# What Does the TonB C-Terminal Domain-Containing Protein Want from a Binder?

The target is the TonB C-terminal domain-containing protein from Chitinophagaceae.

Target sequence: MKTILIAAFNLLALTSAQAQDKVQKENLVFRMVEEPPAAGFDIIQYLSKNLQYPAEALKNQVEGKIYMSFVVNEDGSLSNIEILRGKDLGNGLPEEAIRLIKSMPKWKPGKQNGVNVRVYYSLPVTFRLN

Starting minibinder, the first parent: MSLREEIDEGLEELDKKFDEIIEDVGDEGDKEYQKDIKKQFKENVEEAAEVKDPKERKKTFKATLRSAKAQLTDGRFEGGKEIIKLMSDFLNQ

Structure prediction before any mutation:
Amino acid sequence: MKTILIAAFNLLALTSAQAQDKVQKENLVFRMVEEPPAAGFDIIQYLSKNLQYPAEALKNQVEGKIYMSFVVNEDGSLSNIEILRGKDLGNGLPEEAIRLIKSMPKWKPGKQNGVNVRVYYSLPVTFRLN
Amino acid sequence: MSLREEIDEGLEELDKKFDEIIEDVGDEGDKEYQKDIKKQFKENVEEAAEVKDPKERKKTFKATLRSAKAQLTDGRFEGGKEIIKLMSDFLNQ
């Protein structure tokens, strides 16, 4: 993760044409870009409406946050969906967080020098019983 | 004082102010996430400082801020607004 971020950061110093060529050849994922990706919808409202509280978590009264990481691709699709923190909550919460991210509509891709690029994004998924 | 020395001195002060804000965050997961943002921001500023063209250097700093701001805002992390202001003030010096 850190190595990829450093490489993506150095690409920001390149000219537009050089940055496009390097991204295509190396399949790099940026952490920072001139225009960051965006959901294009209200994320908190989406999660609130689409969250399906796992039965095991309800039974055990488990609450908490699952911190998600994923890549917003050039076409707005999401990939490389991973859990950064909160997997130990168990009770189906990590699986539901993954399902929620996978269920999202396409995002607006990030742009670097006018070109859509792949960008890391992190997002908490909050599970509350109230 | 060289640009690099000014940036290094500023980053040391920034680190202290970041830690003050993060320490007041009650949610442990949010605290850890903000520590990750701090680390990434500092690394990116250090790399941007090596860019000799002032226009490209400023562009790189702004990209760092925009990316951090988007994630902190969308998640509504405790202390996120304060962190965003701190980063913005640092970049405007």

Structures and outcomes alike are computed, not measured: a model generates each interface, and scoring it predicts the effect on binding.

## K39Y and K59V

What happens when two lysines are replaced, K39 on helix 2 by tyrosine and K59 on helix 3 by valine?

Prediction: the double change is harmful, and the parent stays as it is. In the parent, K39 has no lasting contact with the target, while K59 forms a salt bridge with the target's E34. The variant's placement is too uncertain to read new contacts. Valine carries no charge, so losing the attraction to E34 is a likely reason, though K39Y may contribute.

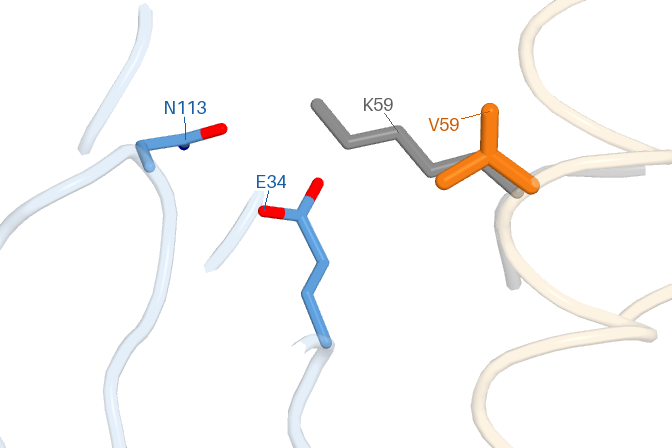
Close-up of the binder's K59V, with the old side chain in gray, the new one in orange and the target's E34 and N113 in blue. Each close-up shows one of several predicted models, with close polar atoms joined by dashes; the discussion ignores those that don't recur across predictions.

## E47T and T60S

Can two side chains facing the target be trimmed, E47T on helix 2 and T60S on helix 3?

Prediction: this variant is less likely to bind, by the model, so the parent is kept. E47 lies against the target's F9, and T60 just reaches L12. The model gives no dependable view of the replacements. Both new side chains are smaller, so poorer coverage of these hydrophobic target residues is a possible cause. The two changes cannot be separated.

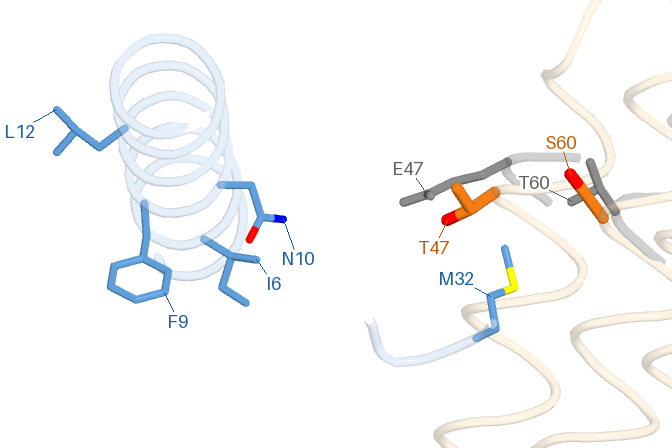
Close-up of the binder's E47T and T60S, with the target's I6, F9, N10, L12 and M32.

## A48I and Q71H

What if helix 2 gains bulk through A48I while helix 3 takes histidine through Q71H?

Prediction: binding is reduced, and the parent does not change. A48 has no lasting target contact. Q71 does more: it rests on the target's Y121 and hydrogen-bonds to S122, both to its backbone and to its side chain. Where histidine would settle is unclear from the model. Since histidine is also polar, lost polarity is not an obvious explanation, and the contacts leave this result open.

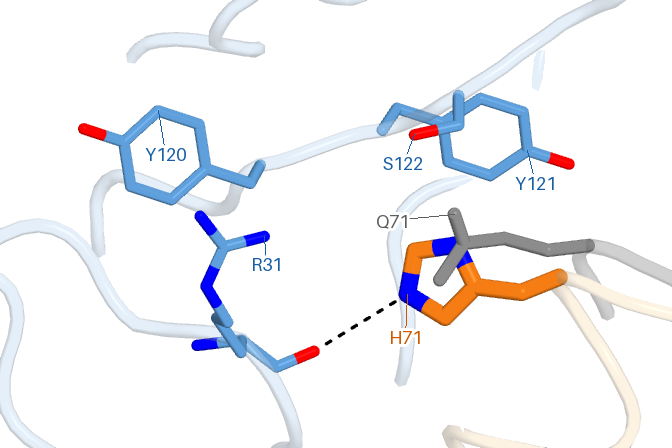
Close-up of the binder's Q71H, with the target's R31, Y120, Y121 and S122.

## D30I and Q40N

Does helix 2 tolerate a hydrophobic residue at D30, together with the shorter asparagine at Q40?

Prediction: the pair is harmful, and the parent stands. D30 is busy in the parent, with a salt bridge to the target's K65 and hydrogen bonds to Y67 from both its backbone and its side chain. Q40 lies along the target's R31. The variant has no trustworthy placement. Isoleucine cannot supply a negative charge for K65, which probably hurts, but Q40N may share the blame.

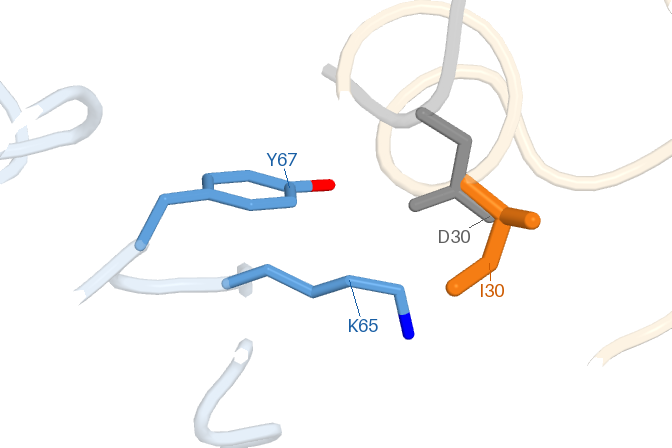
Close-up of the binder's D30I, with the target's K65 and Y67.

## F18V and Y33H

How does the design respond when two aromatic residues change, F18V on helix 1 and Y33H on helix 2?

Prediction: the variant is more likely to bind, by the model, and becomes the new parent with both changes. Position 18 has no lasting target contact before or after. Y33 rests on the target's S122, whereas H33 only grazes it. The whole pose shifts: Q40 reaches M32 and D74 reaches Y121, while T64 leaves M32. Contact at position 33 itself becomes lighter, so the local picture does not explain the gain.

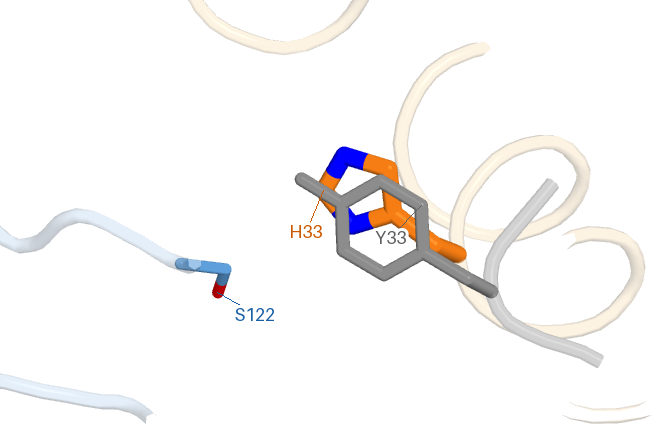
Close-up of the binder's Y33H, with the target's S122.

## E47A and S67D

What follows from removing a negative charge at E47 on helix 2 and adding one at S67 on helix 3?

Prediction: binding is strongly reduced, and the parent is retained. After the earlier pose shift, E47 has no lasting target contact. S67 sits against the target's M32 and hydrogen-bonds to the backbone of V33. The variant's own contacts cannot be read with confidence. A charged aspartate beside hydrophobic M32 may be unfavorable, although E47A is not ruled out as a cause.

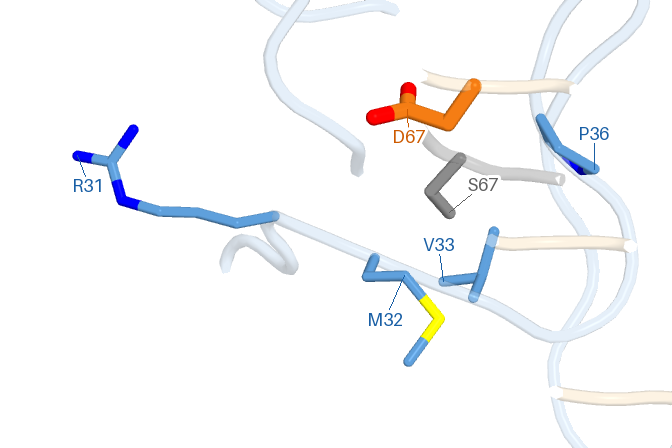
Close-up of the binder's S67D, with the target's R31, M32, V33 and P36.

## S67N and F77L

Would a larger polar residue suit position 67 on helix 3, with leucine replacing phenylalanine at F77 in the following loop?

Prediction: this pair is very helpful, and both changes pass to the new parent. N67 keeps the contact with the target's M32 and the hydrogen bond to V33's backbone. F77 lay on Y67 and P124; L77 only brushes P124. As the pose shifts, H33 moves onto Y67 and D30 lies along K65, but D27 loses a salt bridge with K65, and Q40 and D74 lose their contacts with M32 and Y121. Asparagine's preserved polarity fits its retained contacts, but which change drives the gain is unknown.

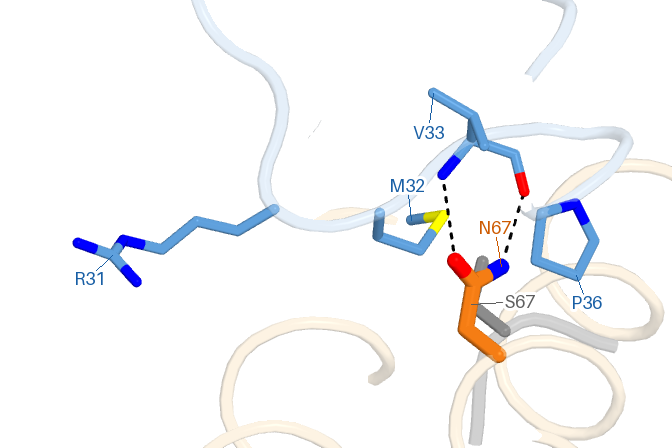
Close-up of the binder's S67N, with the target's R31, M32, V33 and P36.

## N67Y and L77G

Can position 67 take a large aromatic ring while position 77 gives up its side chain altogether?

Prediction: the variant is much less likely to bind, by the model, and the parent remains. N67 touches the target's M32 and hydrogen-bonds to V33's backbone, while L77 lightly meets P124. No reliable arrangement emerges for the new residues. Tyrosine may be too large for the space N67 fills, and glycine offers P124 no hydrophobic side chain; either could matter.

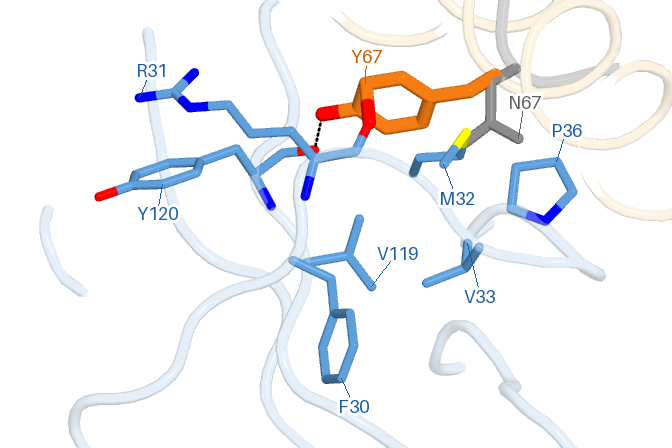
Close-up of the binder's N67Y, with the target's F30, R31, M32, V33, P36, V119 and Y120.

## H33E, G75F and R76L

What do three changes do together: H33E on helix 2, G75F at the end of helix 3 and R76L in the loop after it?

Prediction: the trio is very harmful, and the parent is unchanged. Yet E33 keeps the target's Y67 and gains a salt bridge with R85. L76 trades I44 for L123 and P124, and its backbone hydrogen-bonds to K65. F75 finds no lasting contact, where G75 at least grazed P124. The pose shifts, and Q40 and D74 lose R31 and I43. The unplaced bulk of F75 may be costly; a new salt bridge evidently does not rescue the set.

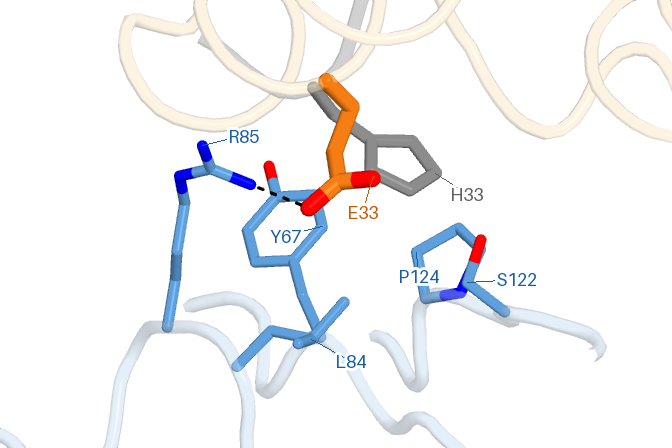
Close-up of the binder's H33E, with the target's Y67, L84, R85, S122 and P124.

## D27P and E56R

What if proline replaces D27 in the loop before helix 2, and E56 on helix 3 switches from negative to positive?

Prediction: binding is reduced, so the parent carries on. D27 hydrogen-bonds to the target's Y67, and P27 has no lasting contact. E56 sits near E34, a pairing of like charges; R56 removes that clash but only skims N113. K59 gains contact with E34. Proline's nonpolar side chain cannot replace aspartate's hydrogen bond, a plausible reason for the loss, though the effect of E56R is not isolated.

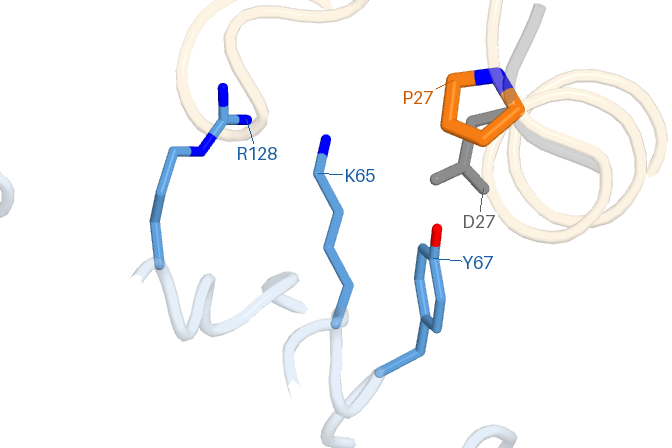
Close-up of the binder's D27P, with the target's K65, Y67 and R128.

## T64A, R66K and N67S

Can three positions on helix 3 become smaller or simpler at once, through T64A, R66K and N67S?

Prediction: the variant is helpful and becomes the new parent, with S67 restored. A64 still just meets the target's M32. K66 keeps R66's contact with P36 and its hydrogen bond to E34's backbone. S67 stays on M32 but hydrogen-bonds to R31's backbone instead of V33's. Nearby, E47 and T60 now rest on M32, and A63 on V33. This fuller hydrophobic contact may explain the gain, without showing which change matters most.

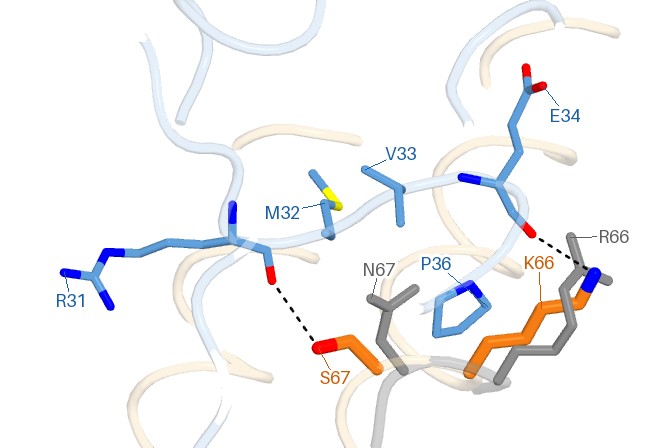
Close-up of the binder's N67S and R66K, with the target's R31, M32, V33, E34 and P36.

## Q34H and G75S

Is there room for a small side chain at G75 on helix 3, alongside Q34H on helix 2?

Prediction: predicted binding is improved, and both changes enter the parent. Position 34 has no lasting target contact in either version. S75 rests on the target's P124, which G75 merely grazed, and L77 presses against P124 too. N44 gains a hydrogen bond to R31's backbone, while S67 returns from R31's backbone to V33's. Serine's modest added size may help cover P124, but Q34H cannot be excluded as a contributor.

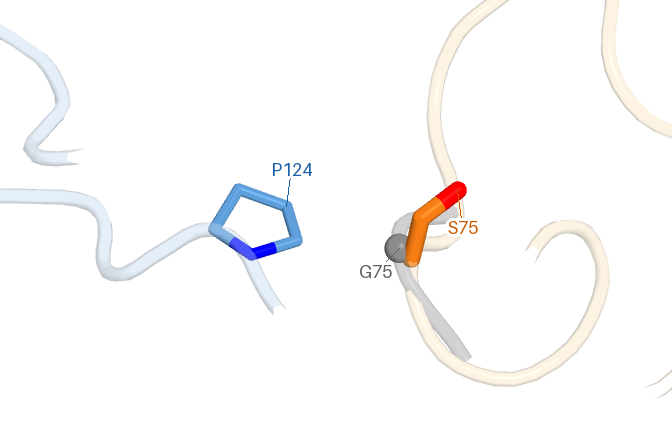
Close-up of the binder's G75S, with the target's P124.

## L3P and E46R

Do changes away from the target matter, here L3P on helix 1 and E46R on helix 2?

Prediction: the pair is harmless, with binding about the same, and the parent is not replaced. Neither position has a lasting target contact before or after, and no other contact is seen to change. The reversed charge at position 46 probably lies too far from the target to count for much. This says nothing about whether L3P affects the binder's own folding.

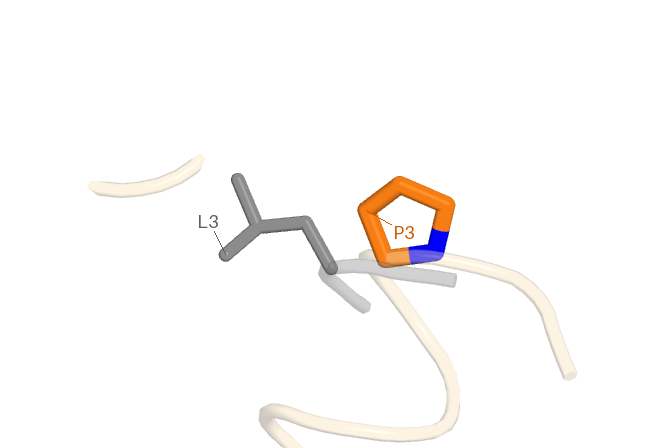
Close-up of the binder's L3P, where no target residue is close enough to be drawn.

## H33L and S67W

Would larger or more hydrophobic contacts help, with H33L on helix 2 and S67W on helix 3?

Prediction: the variant is far less likely to bind, by the model, and the parent stays. L33 keeps the target's Y67 and adds P124. W67 lies on R31 and hydrogen-bonds to its backbone, giving up M32 and V33. A63 gains M32 and D74 gains Y121, but Q71 loses its hydrogen bond to S122's side chain and L77 leaves P124. Tryptophan's bulk may displace good contacts, though H33L could also be at fault.

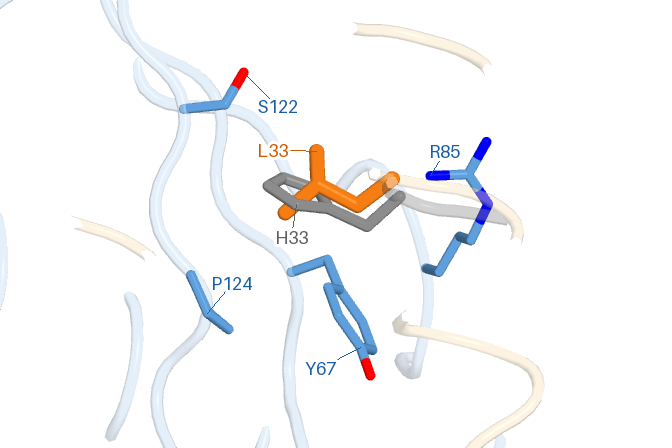
Close-up of the binder's H33L, with the target's Y67, R85, S122 and P124.

## Q40M and Q71M

Can methionine stand in for glutamine at both Q40 on helix 2 and Q71 on helix 3?

Prediction: binding is essentially unchanged, and the parent is kept. M40 still lies along the target's R31. M71 touches Y121 and S122 but lacks Q71's hydrogen bonds to S122. H33 gains contact with S122. Methionine is similar in size to glutamine, so retained surface contact may offset the lost polarity. Opposing effects at the two positions remain possible.

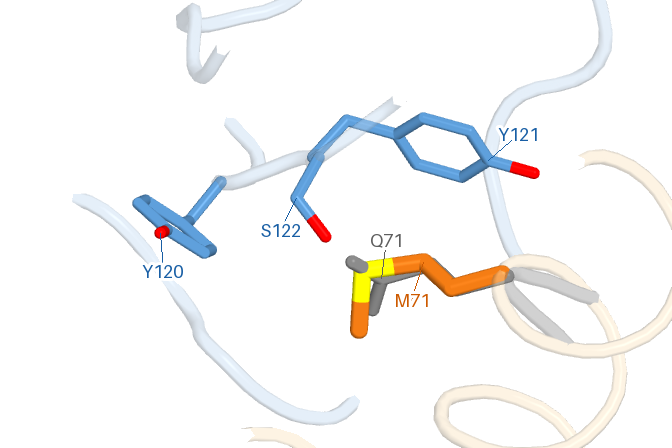
Close-up of the binder's Q71M, with the target's Y120, Y121 and S122.

## E47N and D74P

What is the effect of shortening E47 on helix 2 while placing proline at D74 on helix 3?

Prediction: the combination is very harmful, and the parent holds. E47 rests on the target's M32; N47 has no lasting contact. D74 lies on I43 and hydrogen-bonds to Y121, while P74 only skims I43, I44 and Y121. N44 loses its hydrogen bond to R31's backbone, S67 loses M32, and A63 trades V33 for M32. Proline's side chain cannot replace aspartate's polar link to Y121, a likely part of the cost.

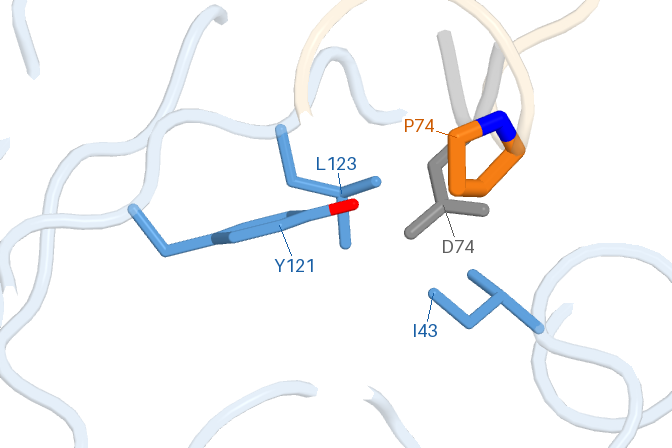
Close-up of the binder's D74P, with the target's I43, Y121 and L123.

## E47I and Q71Y

Could a hydrophobic residue at E47 and an aromatic one at Q71 find better partners?

Prediction: binding is greatly reduced, leaving the parent as before. I47 moves from the target's M32 to I4. Y71 keeps Y121, adds Y120 and hydrogen-bonds to Y120's backbone, but gives up S122. N44 loses its hydrogen bond to R31's backbone, and S67 leaves M32, though A63 reaches it. Tyrosine's larger size may disturb the fit around S122; the share due to E47I is unknown.

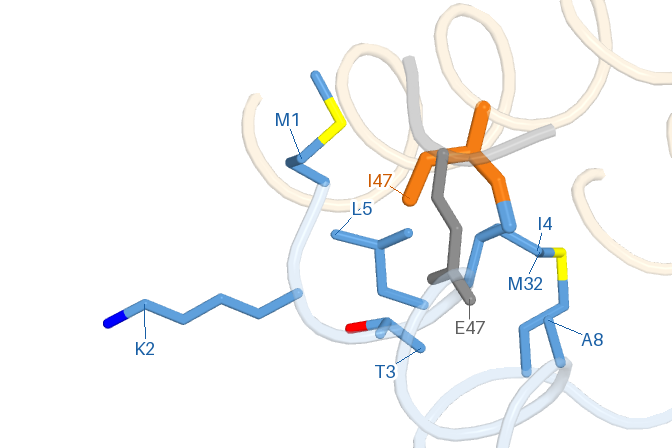
Close-up of the binder's E47I, with the target's M1, K2, T3, I4, L5, A8 and M32.

## T60N and D74A

What changes on helix 3 when T60 becomes asparagine and D74 becomes alanine?

Prediction: the variant is harmful, and the parent is retained. T60 rests on the target's M32, but N60 only skims it. A74 touches Y121 yet loses D74's hydrogen bond to it and the contact with I43. A70 also leaves Y121. H33 gains S122, A63 gains M32, and E56 moves away from E34. Alanine's missing polar group is a plausible cause, as is asparagine's poorer match to hydrophobic M32.

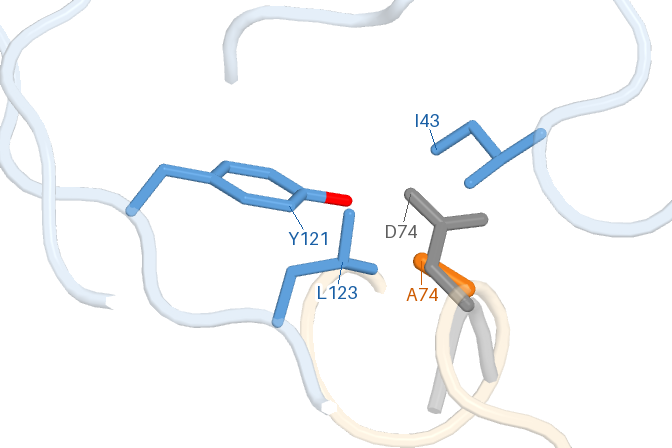
Close-up of the binder's D74A, with the target's I43, Y121 and L123.

## K59R and L77S

Does a positive charge at position 59 suffice if lysine becomes arginine, while L77 becomes serine?

Prediction: this pair is less likely to bind, by the model, and the parent is not replaced. R59 preserves the salt bridge with the target's E34. L77 covers K65 and P124, whereas S77 only grazes K65. N44 loses its hydrogen bond to R31's backbone, and E56 no longer sits near E34. With the salt bridge intact, serine's smaller, polar side chain is the likelier weakness, but the pair does not prove it.

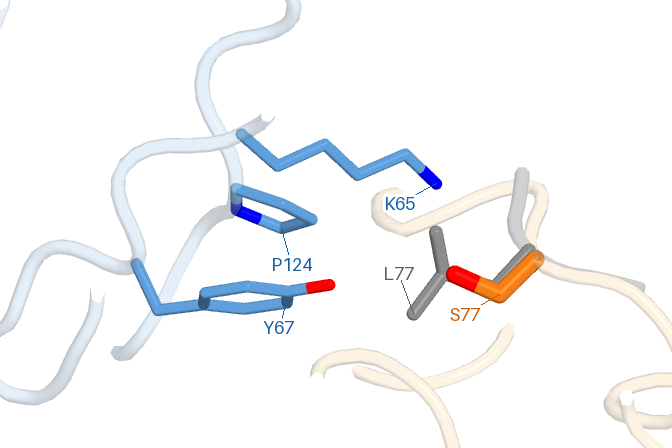
Close-up of the binder's L77S, with the target's K65, Y67 and P124.

## The overall best design

The best design is the parent formed by Q34H and G75S. Relative to the start, it carries F18V, Y33H, Q34H, T64A, R66K, G75S and F77L, with S67 back to its original identity. It is predicted to be far more likely to bind than the starting design.

Final minibinder sequence: MSLREEIDEGLEELDKKVDEIIEDVGDEGDKEHHKDIKKQFKENVEEAAEVKDPKERKKTFKAALKSAKAQLTDSRLEGGKEIIKLMSDFLNQ

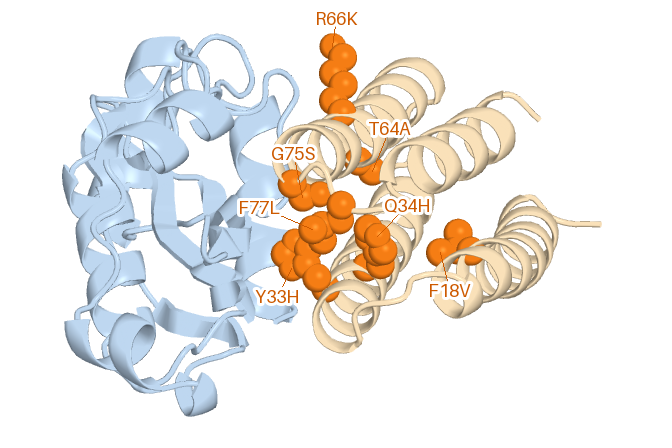
The whole final complex, with the target in pale blue, the binder in pale orange and side chains that differ from the start as orange spheres.

## What this target wants from a binder

The predictions favor matching charges at the edges. Binder D30 faces the target's K65 and Y67, K59 faces E34, and E32 and D36 face R85. Keep acids at 30, 32 and 36 and a positive charge at 59; positions 32 and 36 are untested, so that advice rests on contacts alone. D27 and D74 add hydrogen bonds to Y67 and Y121, and every variant that removes either is harmful.

Around the target's M32, V33 and P36, compact side chains look best: T60, A63, S67 and A70. At 67, serine and asparagine appear in improved designs, while aspartate, tyrosine and tryptophan appear only in strongly harmful combinations. K66 suits P36 and the backbone of E34. Retaining E47 is prudent, since every replacement tried there accompanies a loss.

Near P124, the predictions favor small S75 and medium-sized, hydrophobic L77. Avoid phenylalanine at 75, and glycine or serine at 77. H33 suits Y67 better than the glutamate or leucine combinations tried. At Q71, contact with Y121 and S122 seems to matter more than hydrogen bonding, because methionine is tolerated alongside Q40M, whereas histidine and tyrosine accompany losses.

All these changes were made in combination, so each lesson about a single position is an inference, not an isolated effect. An added contact or salt bridge does not guarantee better predicted binding; the whole interface has to keep its fit.